Design review of a minibinder against FtsH

An exposed tryptophan marks this site on the cell division protein FtsH from Planctomycetota. Beside it lies a largely helical, hydrophobic surface bordered by charged residues.

Target sequence: MNTPERSQEICTAYHEAGHAVIALVFERPVQKVSILPDQRRLGHCELRKGVSRASQDRLEADILILLAGVVAEAIHSGTYNWTGAAMDLQSVRRLAVMRSGQGQADKLTRRLLAKTEHLLQQTRNWNAVEQIAAELIAKKSLSGRAARHYFEQMAK

Starting binder, 68 residues: DEKYTDFQLPILIHIKILELAEKDPKEARKLFKKLIKIADEKGVTEAKKFILSNPKYKKVYDKVMEED

Structure prediction before any mutation:
């Protein structure tokens, strides 16, 4: 039985691993993956900053990456973390409006959420999530190079 | 039964609550707190019933469940 603090740490690890794996699926740079409170913004922010005025395909990938955190956490825990999801979902909403306009943003978001779930449930991708989450639980952070290594090992 | 998995529905509803927060932050905070409380105490099924019992929130739910 894990302590409450350890259980939250495990859920955070799956959240960040989800972001990293889907970013790697779309060959986006992953600078660092971390569950430390003062460092989580660096990994997350690097991905978000790389999305300024990108092509339509890049915006779609960014939405998938943002959704991947909350979806991976939910797959692992069986529950939805409302508080932990809020910032990512604010960004998803903004990007969906930018990508498809106000009238189509909900439809786009539904489609991309289903795609995120599908991608994360592919065995190769989920194995990478579990491996990266395990390393985050043990070490608290990983370089982008280490995360890519684990992702590519699961491809074999 | 459902068109969406158990994870998709709360995520989509959460996004609509964040949209509401831009226009009516007090109402969005009330809804968010109440949904979390109901879900924690009584489960997701009761949170769904609460949404469906309010015409404003039911409109959000129906839009989330609908596909073109």
């Amino acid at each position: 039985m894990n302590t409450p603090e350890r259980s939250q740490e495990i859920c955070t690890a799956y959240h960040e691993a989800g972001h990293a794996v889907i970013a790697l699926v779309f060959e986006r740079p992953v600078q660092k993956v971390s569950i430390l409170p003062d460092q989580r913004r660096l990994g997350h922010c690097e991905l978000r900053k790389g999305v300024s005025r990108a092509s339509q395909d890049r915006l779609e990938a960014d939405i998938l990456i943002l959704l991947a955190g909350v979806v991976a956490e939910a797959i692992h825990s069986g529950t939805y973390n409302w508080t932990g999801a809020a910032m990512d979902l604010q960004s998803v909403r903004r990007l969906a409006v930018m990508r498809s306009g106000q009238g189509q943003a909900d439809k786009l978001t539904r489609r991309l959420l289903a795609k995120t779930e599908h991608l994360l449930q592919q065995t190769r991708n989920w194995n990478a999530v579990e491996q990266i989450a395990a390393e985050l639980i043990a070490k608290k952070s990983l370089s982008g190079r280490a995360a890519r290594h684990y992702f590519e090992q699961m491809a074999k | 039964d459902e068109k969406y998995t158990d994870f998709q529905l709360p995520i989509l509803i959460h996004i609509k609550i964040l949209e509401l927060a831009e226009k009516d932050p007090k109402e969005a905070r009330k809804l968010f707190k109440k949904l979390i409380k109901i879900a924690d105490e009584k489960g997701v099924t009761e949170a769904k019933k609460f949404i469906l019992s309010n015409p404003k929130y039911k409109k959000v739910y129906d839009k989330v469940m609908e596909e073109d």

Every structure and binding effect described here is a computed prediction, not a measurement.

The starting binder lays its first helix across target Tyr80, Trp82, Leu89 and Leu113, while its second helix also touches Trp82. Target Arg93, Asp106, Arg110 and Glu117 form the charged border. Each candidate is made from the template, meaning the best design so far, and compared with it.

1. With aspartate in place of Glu19 and leucine in place of Phe32, calculations indicate little effect on complex formation. On the first helix, Asp19 gains a salt bridge to target Arg93, loses the hydrogen bond to target Gln102 and stays near the like charge of target Asp106. On the second, Leu32 rests against target Trp82 as phenylalanine does. Neither replacement is kept.

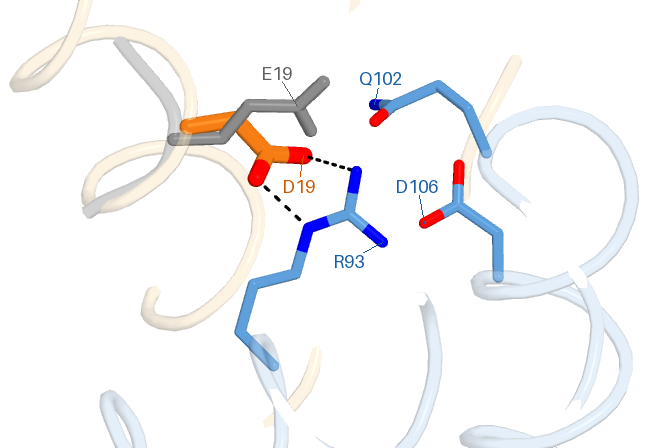
Aspartate (orange) in place of Glu19 (gray), with target Arg93, Gln102 and Asp106 in blue. In every panel, a dashed line is a polar contact in that particular model; only those that persist from model to model count as bonds in the text.

2. With leucine in place of Ile15, the predicted interaction is greatly strengthened. This first-helix position keeps target Leu89 and trades contact with Arg93 for Thr109. Nearby, binder Ile13 reaches target Trp82 and binder Glu22 hydrogen bonds to target Gln102. Leucine branches farther from the backbone, which may suit both the helix and this hydrophobic surface. This candidate becomes the template.

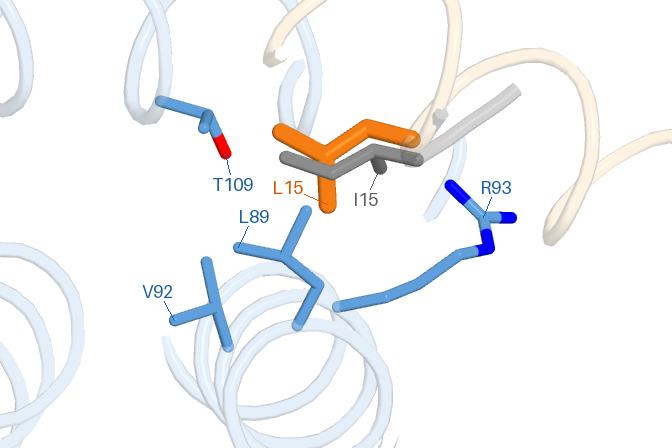
Leucine in place of Ile15, with target Leu89, Val92, Arg93 and Thr109.

3. The model suggests that lysine in place of Phe7 and valine in place of His14 leave affinity far lower. In the template, Phe7 covers target Ala74 and Ile75, while His14 hydrogen bonds to target Tyr80 and lies against Trp82. No reliable bound arrangement emerges; a charge on a nonpolar patch or the missing hydrogen bond could be responsible.

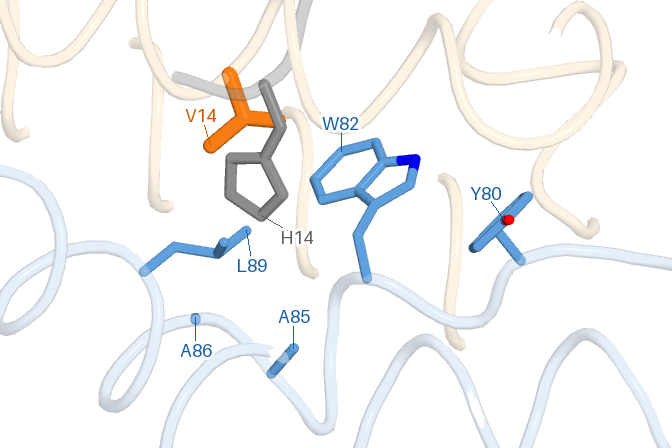
Valine in place of His14, with target Tyr80, Trp82 and Leu89.

4. Once isoleucine stands in place of Lys16 and phenylalanine in place of Glu67, the binder is expected to bind much more loosely. Its position on the target becomes uncertain. Isoleucine cannot keep the lysine's salt bridge to target Asp106, a plausible cost. Glu67, on the fourth helix, has no lasting target contact, though its replacement may also contribute.

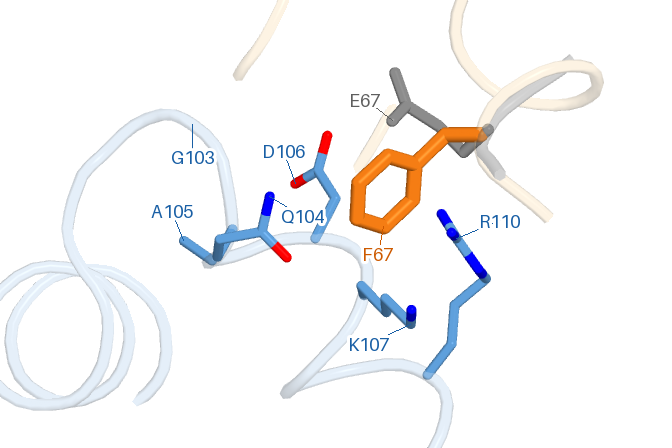
Phenylalanine in place of Glu67, overlaid on the earlier design's pose, with target Asp106, Lys107 and Arg110.

5. With arginine in place of His14 and lysine in place of Glu19, predicted binding deteriorates sharply. The complex cannot be modelled with confidence. Arginine may be too long for the histidine's space by target Tyr80 and Trp82, and lysine, though complementary to target Asp106, would bring positive charge beside target Arg93.

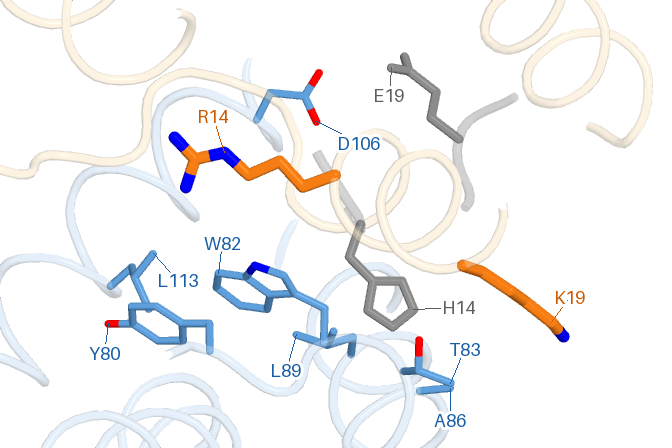
Arginine in place of His14 and lysine in place of Glu19, with target Tyr80, Trp82 and Asp106.

6. Calculations indicate that glutamine in place of His14 strongly disfavors complex formation. Glutamine keeps the hydrogen bond to target Tyr80 and adds one to the backbone of Trp82, but gives up the ring's contact with Ala85 and Ala86. Binder Leu15 also parts from target Thr109, and binder Glu22 from target Gln102. In this template, the new bond apparently does not repay those losses.

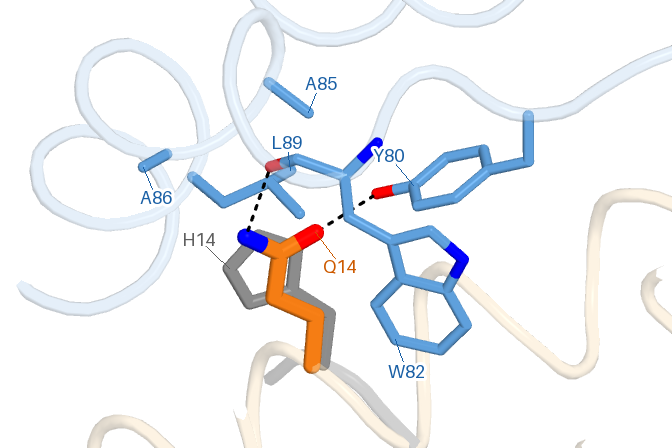
Glutamine in place of His14, with target Tyr80, Trp82, Ala85 and Ala86.

7. With aspartate in place of Leu15, the computed interaction is severely weakened. The leucine sits against target Leu89 and Thr109, and without it the binder finds no dependable placement. The likely reason is the cost of stripping water from a carboxylate in mostly nonpolar surroundings.

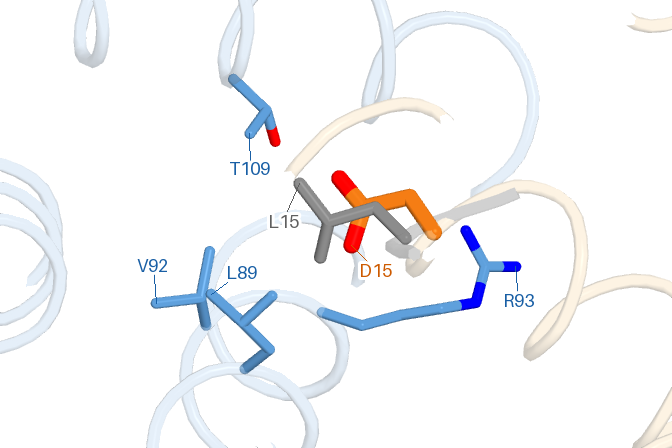
Aspartate in place of Leu15, overlaid on the earlier design's pose, with target Leu89, Val92 and Thr109.

8. The model suggests that aspartate in place of Thr5 and phenylalanine in place of Ile13 leave affinity much lower. In the template, Thr5 on the opening loop only grazes target Glu117, and Ile13 leans on target Trp82. Charge repulsion at the former or crowding at the latter is plausible, but there is no trustworthy structure to consult.

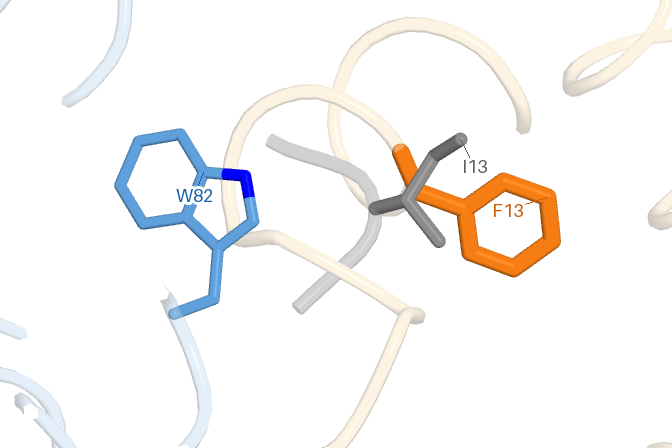
Phenylalanine in place of Ile13, with target Trp82.

9. With methionine in place of Pro10 and glutamine in place of His14, the binder is predicted to bind more tightly. Met10 keeps the proline's contact with target Tyr80 and Trp82, and its backbone now hydrogen bonds to Tyr80. Gln14 makes the same contacts as in candidate 6, which differs only at position 10, so methionine reverses that outcome. It may do so by restoring the backbone NH that proline lacks. Both replacements enter the template.

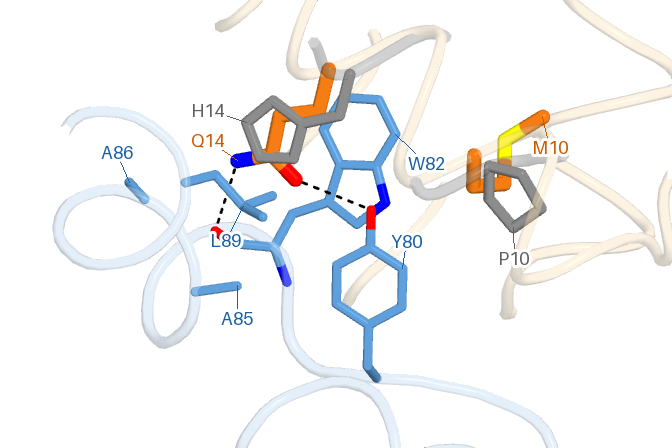
Methionine in place of Pro10 and glutamine in place of His14, with target Tyr80, Trp82 and Leu89.

10. With tyrosine in place of Ile11 and asparagine in place of Glu22, modelled binding deteriorates greatly. Ile11 nestles among target Val70, Tyr80, Leu89 and Leu113, where tyrosine may not fit, and asparagine cannot keep the salt bridge to target Arg93. The binding mode is unresolved, and the two effects cannot be separated.

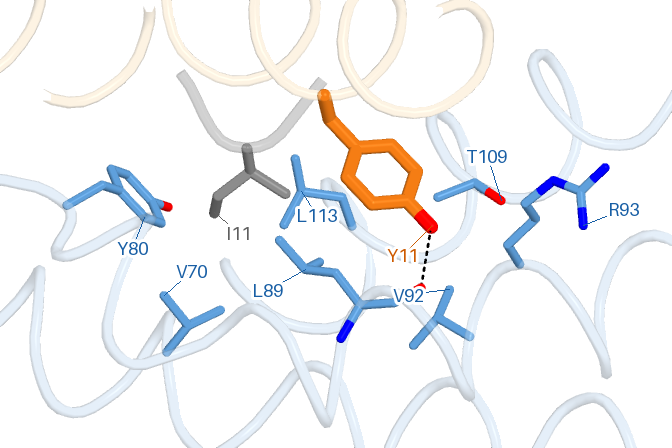
Tyrosine in place of Ile11, with target Val70, Tyr80, Leu89 and Leu113.

11. Calculations indicate that glutamine in place of Tyr4 heavily disfavors complex formation. This loop position gives up its packing and hydrogen bond with target Arg110 and bonds to target Gln121 instead. Binder Glu67 picks up a salt bridge to Arg110, but binder Met10 loses its backbone bond to target Tyr80. The tyrosine may help hold the first helix in position.

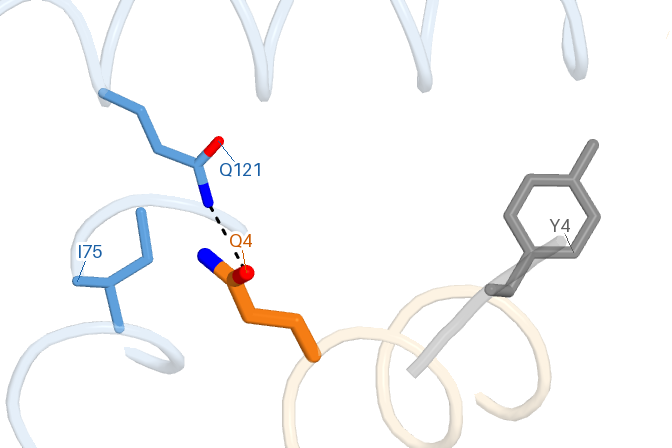
Glutamine in place of Tyr4, with the old binder overlaid on the new pose beside target Ile75 and Gln121.

12. With tyrosine in place of Phe7, the predicted interaction is strengthened. The ring, near the start of the first helix, stays against target Ala74, and a simple contact with target Glu117 becomes a hydrogen bond. A hydroxyl-bearing ring seems well suited to this boundary between nonpolar and charged surface. Tyr7 joins the template.

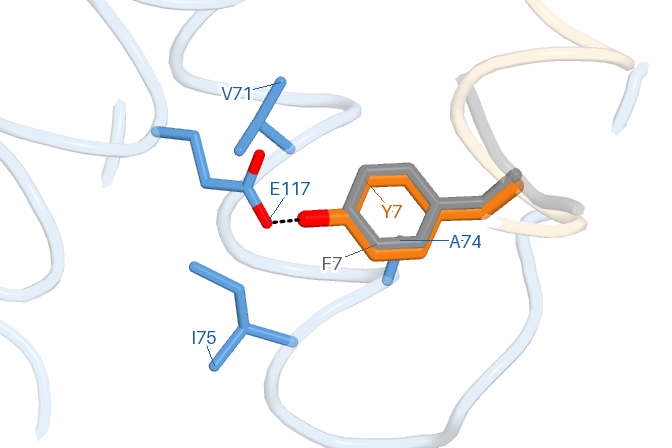
Tyrosine in place of Phe7, with target Ala74 and Glu117.

13. The model suggests that isoleucine in place of Leu18 and serine in place of Asp68 leave affinity about where it is. Ile18 keeps target Leu89 and Gln90 and adds Arg93, while the terminal Ser68 hydrogen bonds to target Arg110. Hydrogen bonds to target Tyr80 and Asn81 are lost elsewhere, perhaps offsetting the gains. The template stands.

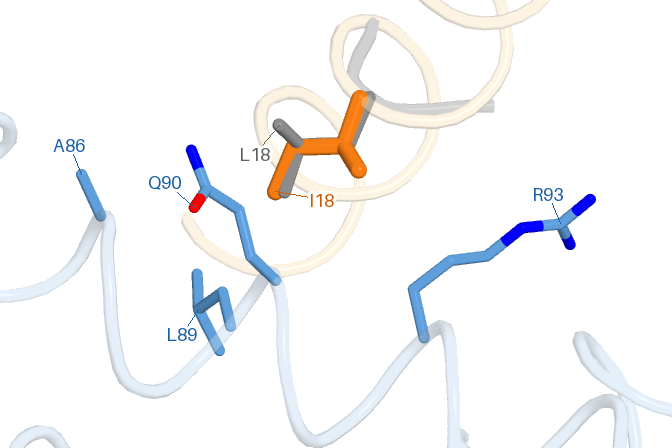
Isoleucine in place of Leu18, with target Leu89, Gln90 and Arg93.

14. Once alanine stands in place of Met10, the binder is expected to bind more loosely. Alanine still touches target Tyr80 and Trp82, but binder positions 10 and 11 lose their backbone bonds to Tyr80, and binder Asp40 loses bonds to target Asn81 and Trp82. Since alanine also has a backbone NH, methionine's advantage probably involves its longer side chain.

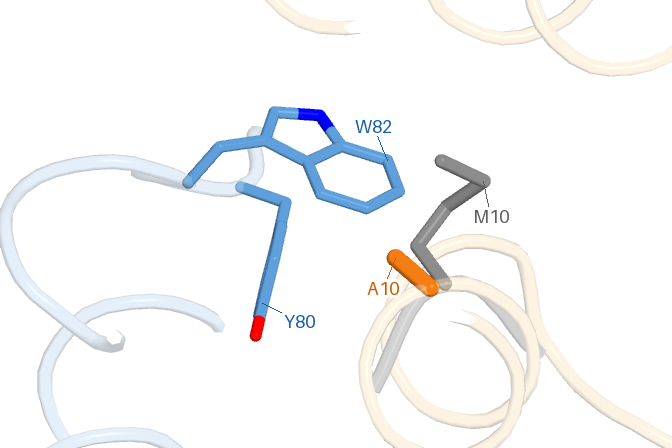
Alanine in place of Met10, with target Tyr80 and Trp82.

15. With glutamine in place of Asp40, computed binding deteriorates. From the second helix, Asp40 hydrogen bonds to target Asn81 and Thr83 and to the backbone of Trp82 and Thr83. Glutamine holds no stable contact, and binder Ala39 and Val44 lose contacts too. The short carboxylate probably caps the start of a target helix, where backbone NH groups need an acceptor.

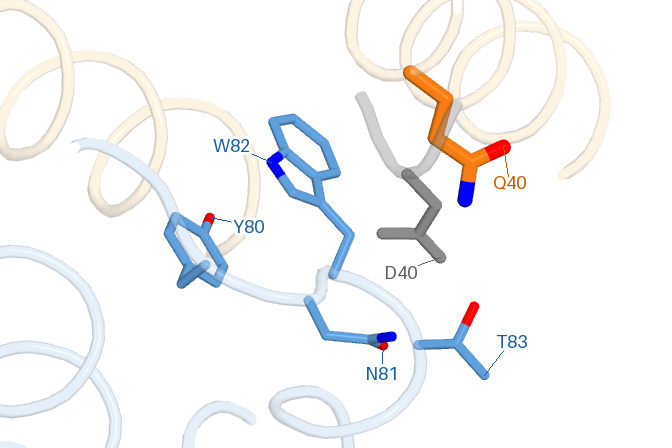
Glutamine in place of Asp40, with target Asn81, Trp82 and Thr83.

16. Calculations indicate that isoleucine in place of Leu31 and valine in place of Ile36 favor complex formation. Both lie on the second helix. Val36 keeps target Trp82 and adds Thr83, while position 31 has no persistent target contact before or after. The smaller valine may let the helix settle closer, although Ile31 could act through the binder's fold. Both pass into the template.

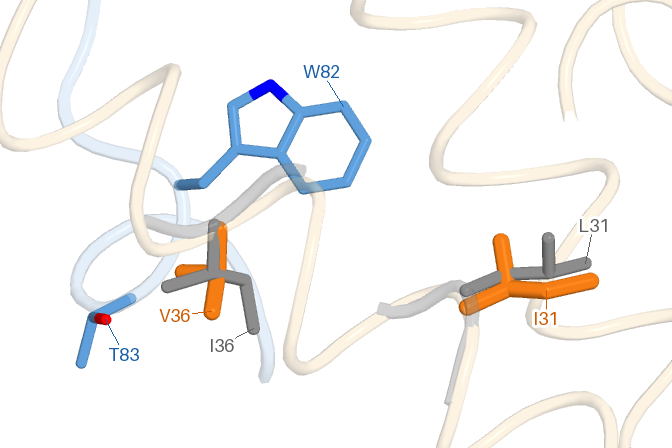
Isoleucine in place of Leu31 and valine in place of Ile36, with target Trp82 and Thr83.

17. With glycine in place of Glu19 and aspartate in place of Glu22, the modelled interaction is greatly weakened. Asp22 retains the salt bridge to target Arg93, but Gly19 hardly reaches that arginine, and binder positions 10 and 11 lose their backbone bonds to target Tyr80. Glycine may destabilize the first helix, though the shorter acid could share the blame.

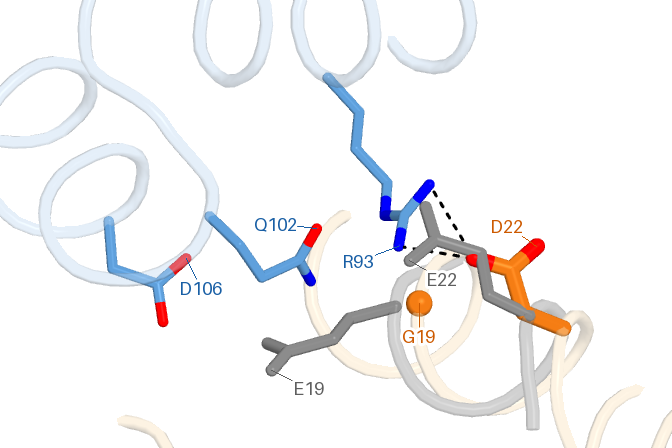
Glycine in place of Glu19 and aspartate in place of Glu22, with target Arg93, Gln102 and Asp106.

18. The model suggests that isoleucine in place of Tyr7 leaves affinity roughly unchanged. Isoleucine keeps target Ala74, loses Glu117 and meets Thr79 instead. The new packing may compensate for the missing hydrogen bond, so an aromatic ring appears optional here. The template keeps tyrosine.

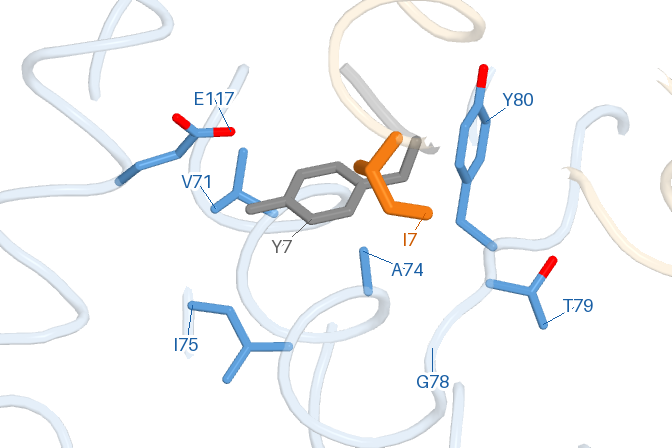
Isoleucine in place of Tyr7, with target Ala74, Thr79 and Glu117.

19. With tryptophan in place of Gln14 and leucine in place of Lys16, the binder is predicted to bind far more loosely. No convincing complex results. Tryptophan is probably too bulky for the space by target Tyr80, Trp82 and Leu89, and leucine forfeits the salt bridge to target Asp106. Neither is carried forward.

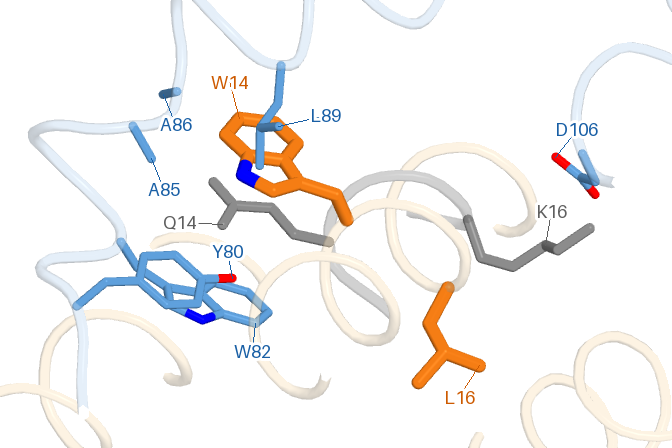
Tryptophan in place of Gln14 and leucine in place of Lys16, overlaid on the earlier design's pose, with target Tyr80, Trp82 and Asp106.

The best design overall is candidate 16, which differs from the start by Tyr7, Met10, Gln14, Leu15, Ile31 and Val36. Its interface is modelled with confidence, and its predicted binding is far better than the starting binder's.

Final sequence: DEKYTDYQLMILIQLKILELAEKDPKEARKIFKKLVKIADEKGVTEAKKFILSNPKYKKVYDKVMEED

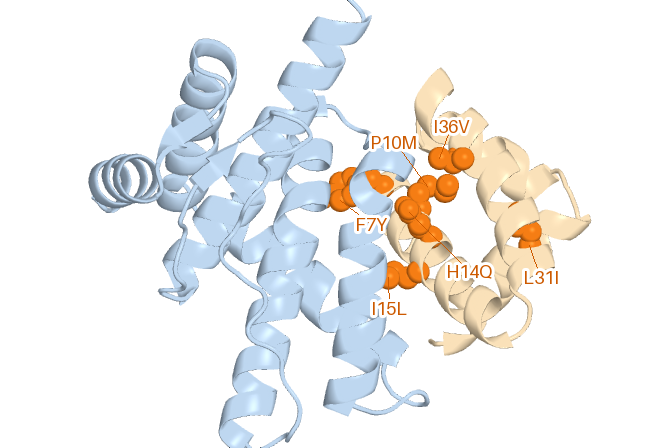
The final complex, with the target pale blue, the binder pale orange and the side chains that differ from the start as orange spheres.

The predictions favor a helix that presents aliphatic side chains at binder positions 11, 12, 15 and 18 to the surface around target Leu89 and Leu113, with leucine the clear choice at 15. Beside target Tyr80 and Trp82, they favor a medium-sized hydrogen-bonding residue at binder position 14, chosen together with position 10: histidine does better than glutamine alongside proline, and glutamine with methionine does better still. From the second helix, they favor hydrophobic cover for Trp82 at positions 32 and 36, with Val36 tested only alongside Ile31, and an aspartate at 40.

Around the border, the favored binder keeps Tyr4 against target Arg110, tyrosine or isoleucine at 7 against target Ala74, Lys16 opposite target Asp106 and an acid at 22 opposite target Arg93. The predictions argue against aspartate at 15, alanine at 10 and glutamine at 4 or 40. Bulky residues at 11, 13 or 14, lysine at 7, glycine at 19 and loss of either salt bridge also look unfavorable, although that evidence comes only from paired replacements.